# Side-chain swaps in a minibinder against a Flavobacteriaceae PH domain-containing protein

The starting design was an 80-residue minibinder that laid one strand alongside a strand of its target, a PH domain-containing protein from Flavobacteriaceae. All structures and outcomes here are computed predictions, untested by experiment.

Target sequence: MEERKKWLDAVEKFRIDINTIVICPHCEKGNLIVNDVAFDESEINKGGERFIECLTCGKFEIVLYRRPPENWYSKNNTNGLS

Starting design: GKYSYDVVEAPGFEVYMNLEGGNPYFVIQQVSPIKSEKEVEEAERIMIKLMIKYLGKSEKTAKRAIERVVERFLEQQARQ

The predicted pose of the binder on its target:
Amino acid sequence: MEERKKWLDAVEKFRIDINTIVICPHCEKGNLIVNDVAFDESEINKGGERFIECLTCGKFEIVLYRRPPENWYSKNNTNGLS
Amino acid sequence: GKYSYDVVEAPGFEVYMNLEGGNPYFVIQQVSPIKSEKEVEEAERIMIKLMIKYLGKSEKTAKRAIERVVERFLEQQARQ
């Protein structure tokens, strides 16, 4: 229960600031990363899926948006860009 | 947190829905293992209906998205 609430809090933190650092609520050993996938690549303005996951333990959270938030499709967490 | 969620239960899942903002969204959490094909089908059916009703997606889009979501969770479950 407490862990699931921390995952919900992480969803909100990334919605506000994609560059925030959140420790994995499950393993507490890795940072969470964000990957966005459009429902339809030809119509990305119609939203998609945000995957929030820990590459250390493999736990994740999936968010389905009606429309993309402003910081959707950031590549900084998958490509290691600064 | 600061936001309240409407919660819908499905076999093995809880769907947390934030419907109060300008951009409705769901957070999907697996809360127990799914052990049968019937549970998968029922969970998918429920979540597809929610996407159509609250996210305004066509049945085709909702089905494709939910099947992908459930498949991802089942793959993780199999690793445990």

In the binder's third strand, Phe26 and Ile28 made backbone hydrogen bonds with target Leu64 and Ile62, while Val27 faced Leu8 and Val11 on a target helix. The binder's two helices covered target Phe39, Phe60, Ile62 and Leu64, and its Arg68 and Arg72 formed salt bridges with target Glu49 and Glu53.

Each variant was made from, and compared with, the best design so far, called the baseline. Residues belong to the binder unless marked as the target's.

## Val69Leu/Gln80Trp

Val69Leu/Gln80Trp made no real difference to predicted complex formation and was not kept. In the second helix, the longer Leu69 retained target Ile62 and also reached target Leu64, while Val27 lost some packing. Trp80, like the terminal glutamine it replaced, only grazed target Lys59.

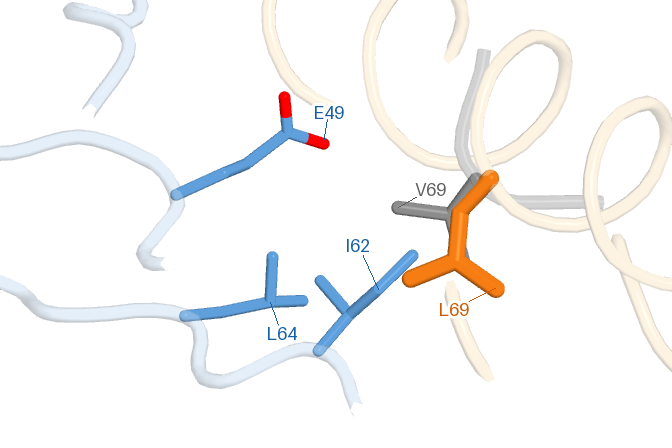
Val69Leu beside target Glu49, Ile62 and Leu64, with the old side chain gray, the new one orange and target residues blue. In every panel, a dashed line is a polar contact in that particular model; the description keeps to bonds found in a majority of the models.

## Asn23Gln/Arg72Met

According to the prediction, Asn23Gln/Arg72Met made the binder worse at holding the target, and it was dropped. Gln23 lost the loop asparagine's packing and hydrogen bond with target Arg67. Uncharged Met72 kept target Phe51 but gave up target Phe60 and the salt bridge to target Glu53. Either loss could have been responsible.

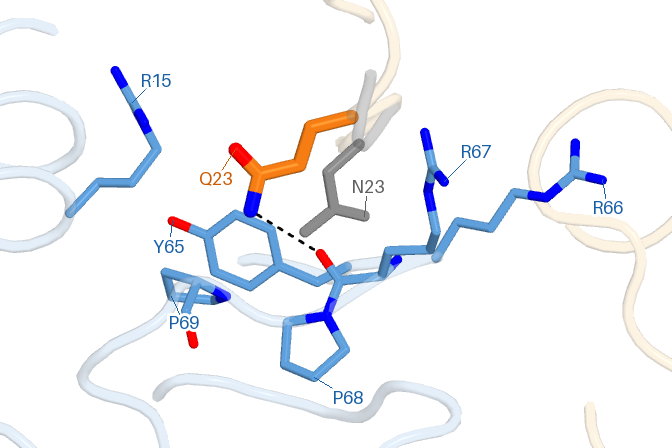
Asn23Gln near target Arg15 and Tyr65 through Pro69.

## Tyr25Asp/Phe26Tyr

The effect of Tyr25Asp/Phe26Tyr on predicted binding was strongly negative, so the baseline stood. Asp25 kept target Tyr65 but lost target Val63, and neighboring Pro24 lost its backbone bond to target Arg66. Tyr26 preserved the contacts with target Leu64, although its hydroxyl may have suited that nonpolar spot poorly.

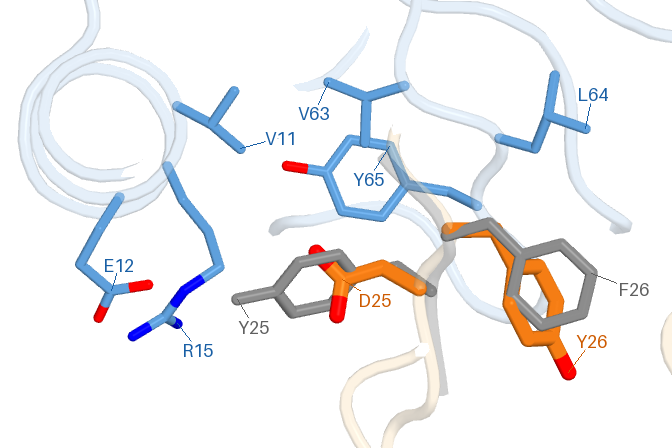
Tyr25Asp/Phe26Tyr with target Val63, Leu64 and Tyr65.

## Asn23Tyr/Gln29Arg

As far as modelled binding went, Asn23Tyr/Gln29Arg was beneficial, and it became the baseline. Tyr23 still lay against target Arg67, without the hydrogen bond. Arg29, in the third strand, exchanged a hydrogen bond to target Glu61 for packing and brought a like charge close to target Arg4. These contacts did not readily explain the gain.

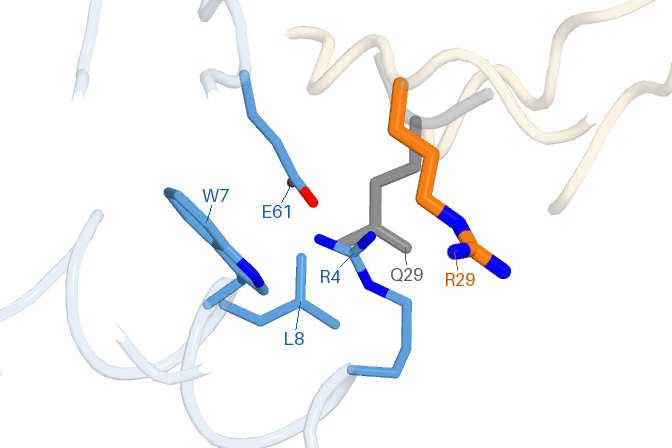
Gln29Arg among target Arg4, Trp7, Leu8 and Glu61.

## Ile28Met/Gln76Tyr

Here Ile28Met/Gln76Tyr kept predicted binding steady and was not adopted. Met28, also nonpolar, maintained the strand pairing and the contact with target Leu64. In the second helix, Tyr76 traded a hydrogen bond to the backbone of target Gly58 for packing against target Lys59.

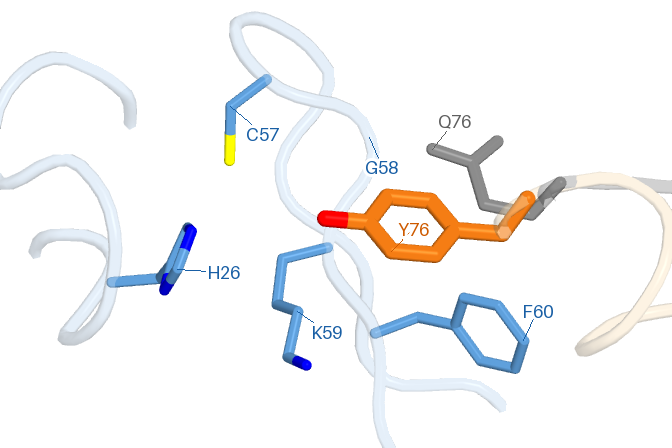
Gln76Tyr beside target Gly58, Lys59 and Phe60.

## Val27Leu/Leu55Tyr

The computed binding call for Val27Leu/Leu55Tyr was a large loss, and both swaps were discarded. Leu27 retained target Leu8 but lost target Val11. In the first helix, Tyr55 added target Phe39, Tyr65 and a hydrogen bond to the backbone of target Leu64, while Thr61 came off target Phe39. The larger side chains may have disturbed a close fit.

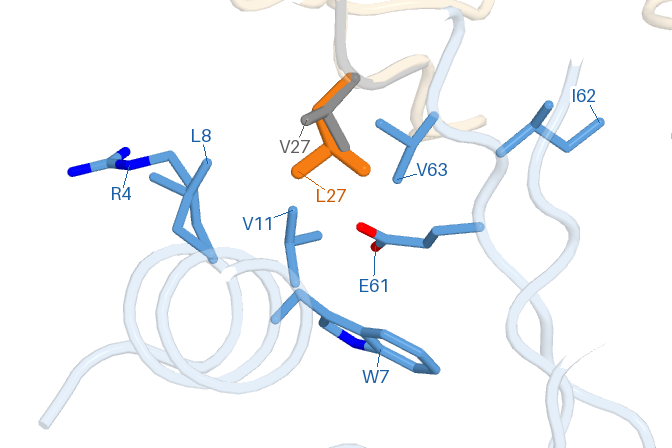
Val27Leu with target Leu8, Val11, Glu61 and Val63.

## Ile28Val/Gln76Trp

Ile28Val/Gln76Trp had little consequence for predicted complex formation, leaving the baseline unchanged. The smaller Val28 made the same contacts as isoleucine. Trp76 kept the hydrogen bond to target Gly58 and added packing against target Lys59, to no evident advantage.

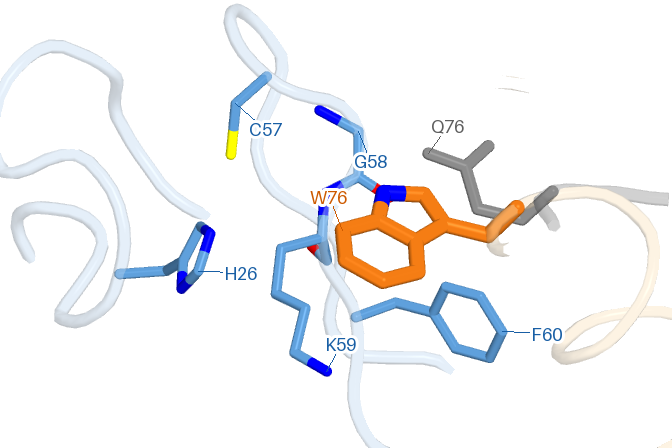
Gln76Trp beside target Gly58, Lys59 and Phe60.

## Pro24Asp/Ala65Ile

Pro24Asp/Ala65Ile was predicted to hold the target no better or worse, and was set aside. Asp24 kept the backbone bond to target Arg66 but lost proline's packing there. Ile65 met target Phe39 as alanine had, while Thr61 lost that contact, so the extra bulk may only have redistributed the packing.

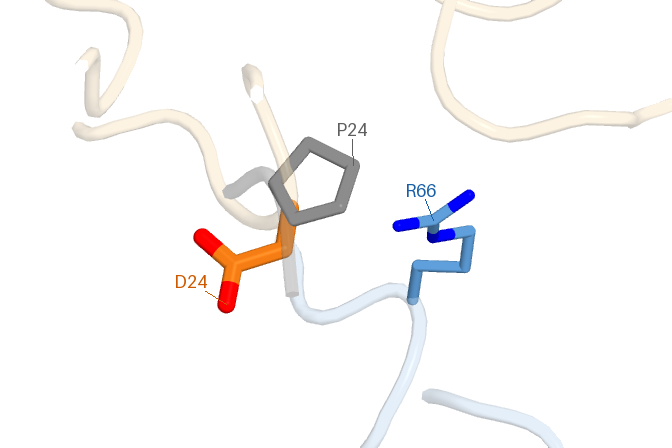
Pro24Asp next to target Arg66.

## Glu14Gln/Tyr16Asp

The effect of Glu14Gln/Tyr16Asp on computed binding was positive, and both second-strand swaps were carried forward. Tyr16 had rested against target Arg4 and Leu8; Asp16 kept the leucine contact and formed a salt bridge with the arginine. Gln14 only brushed target Arg4, and Glu14 had made no steady contact. The new charge pair was the likelier cause, though it was not tested alone.

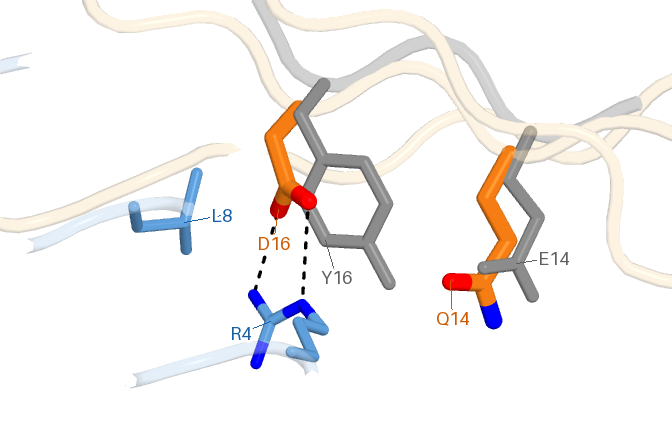
Glu14Gln/Tyr16Asp with target Arg4 and Leu8.

## Phe26Glu/Arg29Glu

For predicted binding, Phe26Glu/Arg29Glu was highly detrimental, and it was rejected. Glu26 kept its backbone bond but no longer packed against target Leu64. Arg29 had by now formed a salt bridge with target Glu61; Glu29 bridged to target Arg4 instead and faced that glutamate with a like charge. Lost nonpolar packing and charge repulsion could both have contributed.

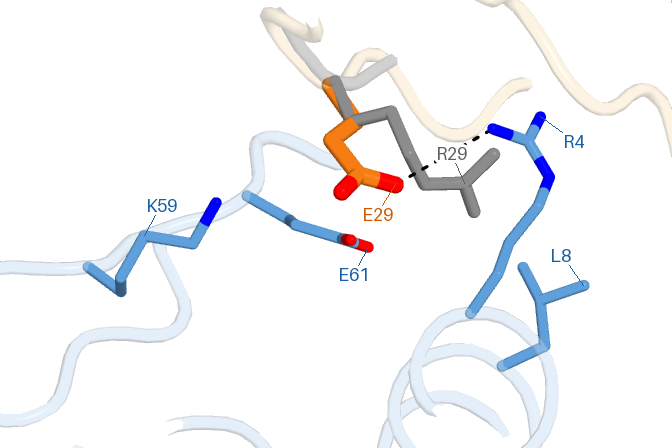
Arg29Glu among target Arg4, Leu8, Lys59 and Glu61.

## Phe26Tyr/Ile28His

Here Phe26Tyr/Ile28His sharply lowered modelled binding and was not kept. Both strand bonds survived, and His28 added a hydrogen bond to the backbone of target Ile62, but Tyr26 lost its packing against target Leu64. Polar groups were probably costly to bury on this hydrophobic patch.

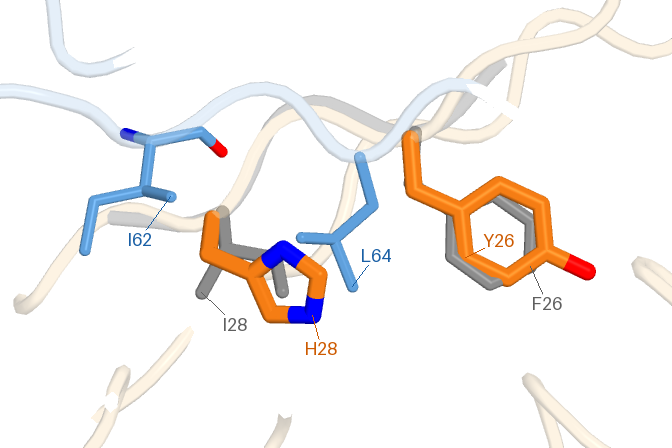
Phe26Tyr/Ile28His beside target Ile62 and Leu64.

## Pro24Tyr/Tyr25Trp

The binding prediction for Pro24Tyr/Tyr25Trp was essentially no change, so the baseline remained. Tyr24 reproduced proline's contacts with target Arg66. Trp25 stayed on target Val63 and Tyr65 but exchanged target Val11 and Glu12, including a hydrogen bond to the latter, for target Arg15.

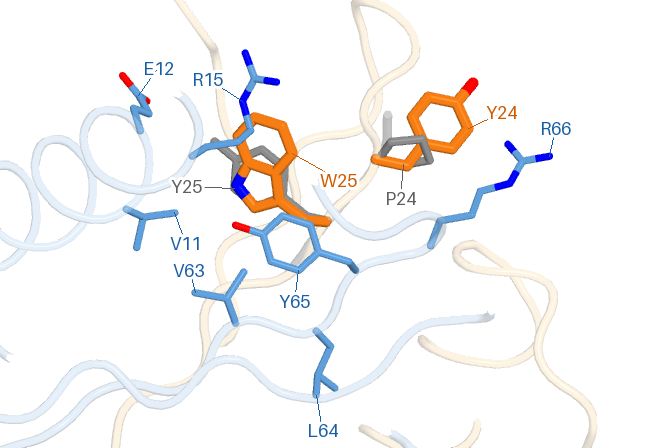
Pro24Tyr/Tyr25Trp with target Glu12, Arg15, Val63, Tyr65 and Arg66.

## Phe26Arg/Thr61Ile

Phe26Arg/Thr61Ile brought a loss in predicted complex formation and was dropped. Arg26 still bonded and packed with target Leu64, and Ile61 still met target Phe39, but Pro24 came away from target Arg66. Placing a charge beside the leucine may have been the cost.

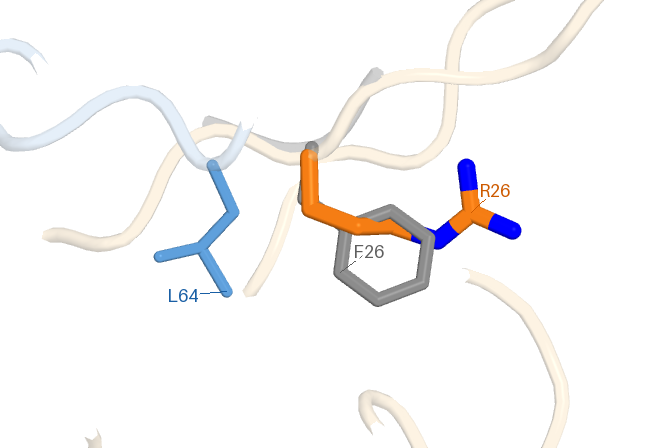
Phe26Arg next to target Leu64.

## Tyr25Phe/Phe73Tyr

According to the prediction, Tyr25Phe/Phe73Tyr left the binder's hold about the same, and it was not adopted. Lacking the hydroxyl, Phe25 lost the hydrogen bond to target Glu12 and leaned toward target Arg15. In the second helix, Tyr73 kept target Phe60 and Ile62 and added a hydrogen bond to the former's backbone.

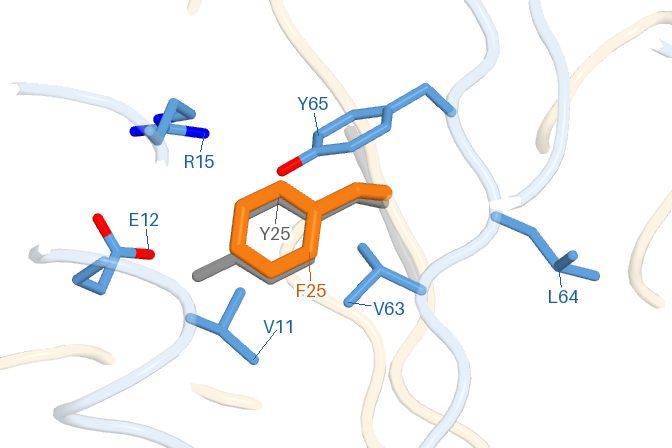
Tyr25Phe with target Val11, Glu12, Arg15, Val63 and Tyr65.

## Tyr25Glu/Lys57Ala

The effect of Tyr25Glu/Lys57Ala on computed binding was neutral, and the baseline stood. Glu25 left target Val11 and Glu12 but gained a salt bridge with target Arg15 and a hydrogen bond to target Tyr65. In the loop between the helices, Ala57 gave up lysine's packing against target Phe39 and its hydrogen bonds to the backbones of target Lys46 and Arg66. Gains and losses may have cancelled.

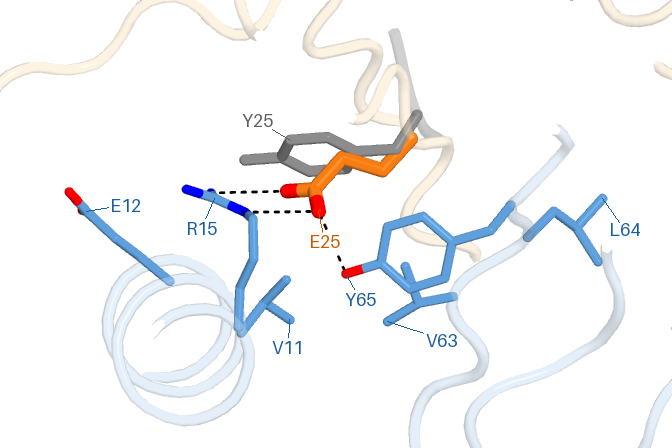
Tyr25Glu with target Glu12, Arg15, Val63 and Tyr65.

## Tyr23Asn/Lys57Ser

As far as predicted binding went, Tyr23Asn/Lys57Ser was beneficial, and it became the baseline. The restored Asn23 regained its packing and hydrogen bond with target Arg67, which tyrosine by then scarcely reached. Ser57 shed lysine's contacts much as alanine had. The recovered bond may have helped, as may removing a positive charge near target Lys46 and Arg66.

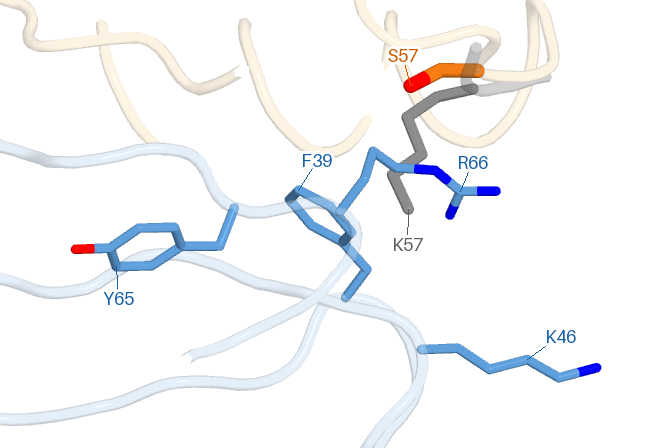
Lys57Ser near target Phe39, Lys46, Tyr65 and Arg66.

## Met51Gln/Arg64Leu

Here Met51Gln/Arg64Leu kept modelled binding steady and was not retained. In the first helix, Gln51 only skimmed target Phe39 and Leu64, where methionine had packed. The binder's Leu64 lost arginine's hydrogen bond to the backbone of target Phe39. The contacts did not explain why these losses cost so little.

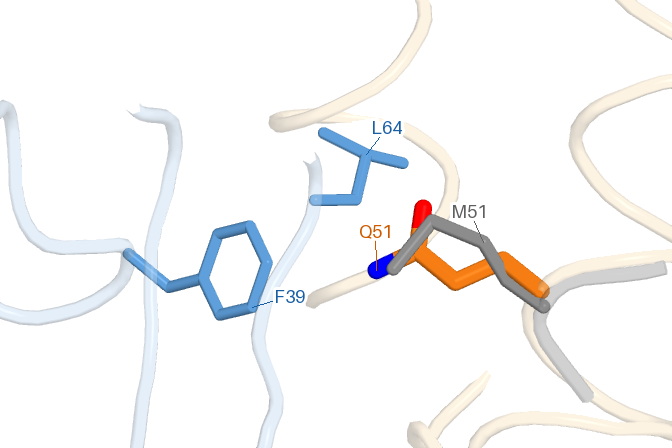
Met51Gln beside target Phe39 and Leu64.

## Glu14Gln/Tyr16Asp/Gln29Arg/Lys57Ser

The best design carried these four swaps and was predicted to bind far better than the start, with a confidently modelled interface.

Final design: GKYSYDVVEAPGFQVDMNLEGGNPYFVIRQVSPIKSEKEVEEAERIMIKLMIKYLGSSEKTAKRAIERVVERFLEQQARQ

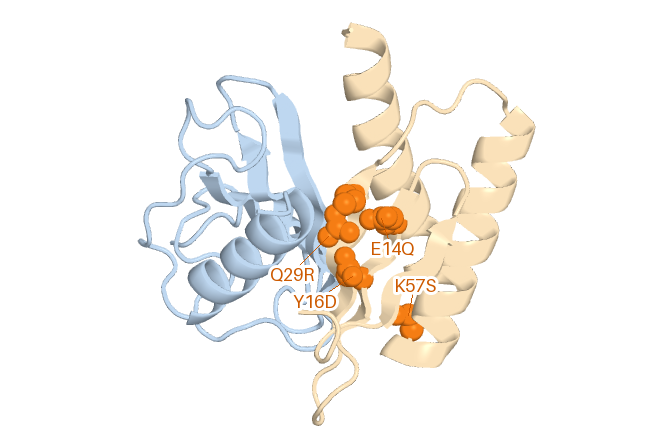
The final complex, with the target pale blue, the binder pale orange and side chains that differ from the start as orange spheres.

The predictions favored a binder strand paired with target Ile62 and Leu64, carrying phenylalanine at position 26, valine at 27 and a nonpolar residue at 28, where isoleucine, valine and methionine all served. Around this core they favored Asp16 opposite target Arg4, Arg29 beside target Glu61, and Asn23 at target Arg67 together with Ser57. The second helix supplied Arg68 and Arg72 for target Glu49 and Glu53, and an aromatic ring at 73 for target Phe60 and Ile62. Positions 24, 25 and 76 accepted varied side chains without improvement.

Because swaps came in pairs, individual preferences remained inferences. The clearest thing to avoid was a more polar or charged residue at position 26, since every such variant lost predicted binding. The predictions also disfavored the variants that enlarged positions 27 and 55 together or removed Arg72.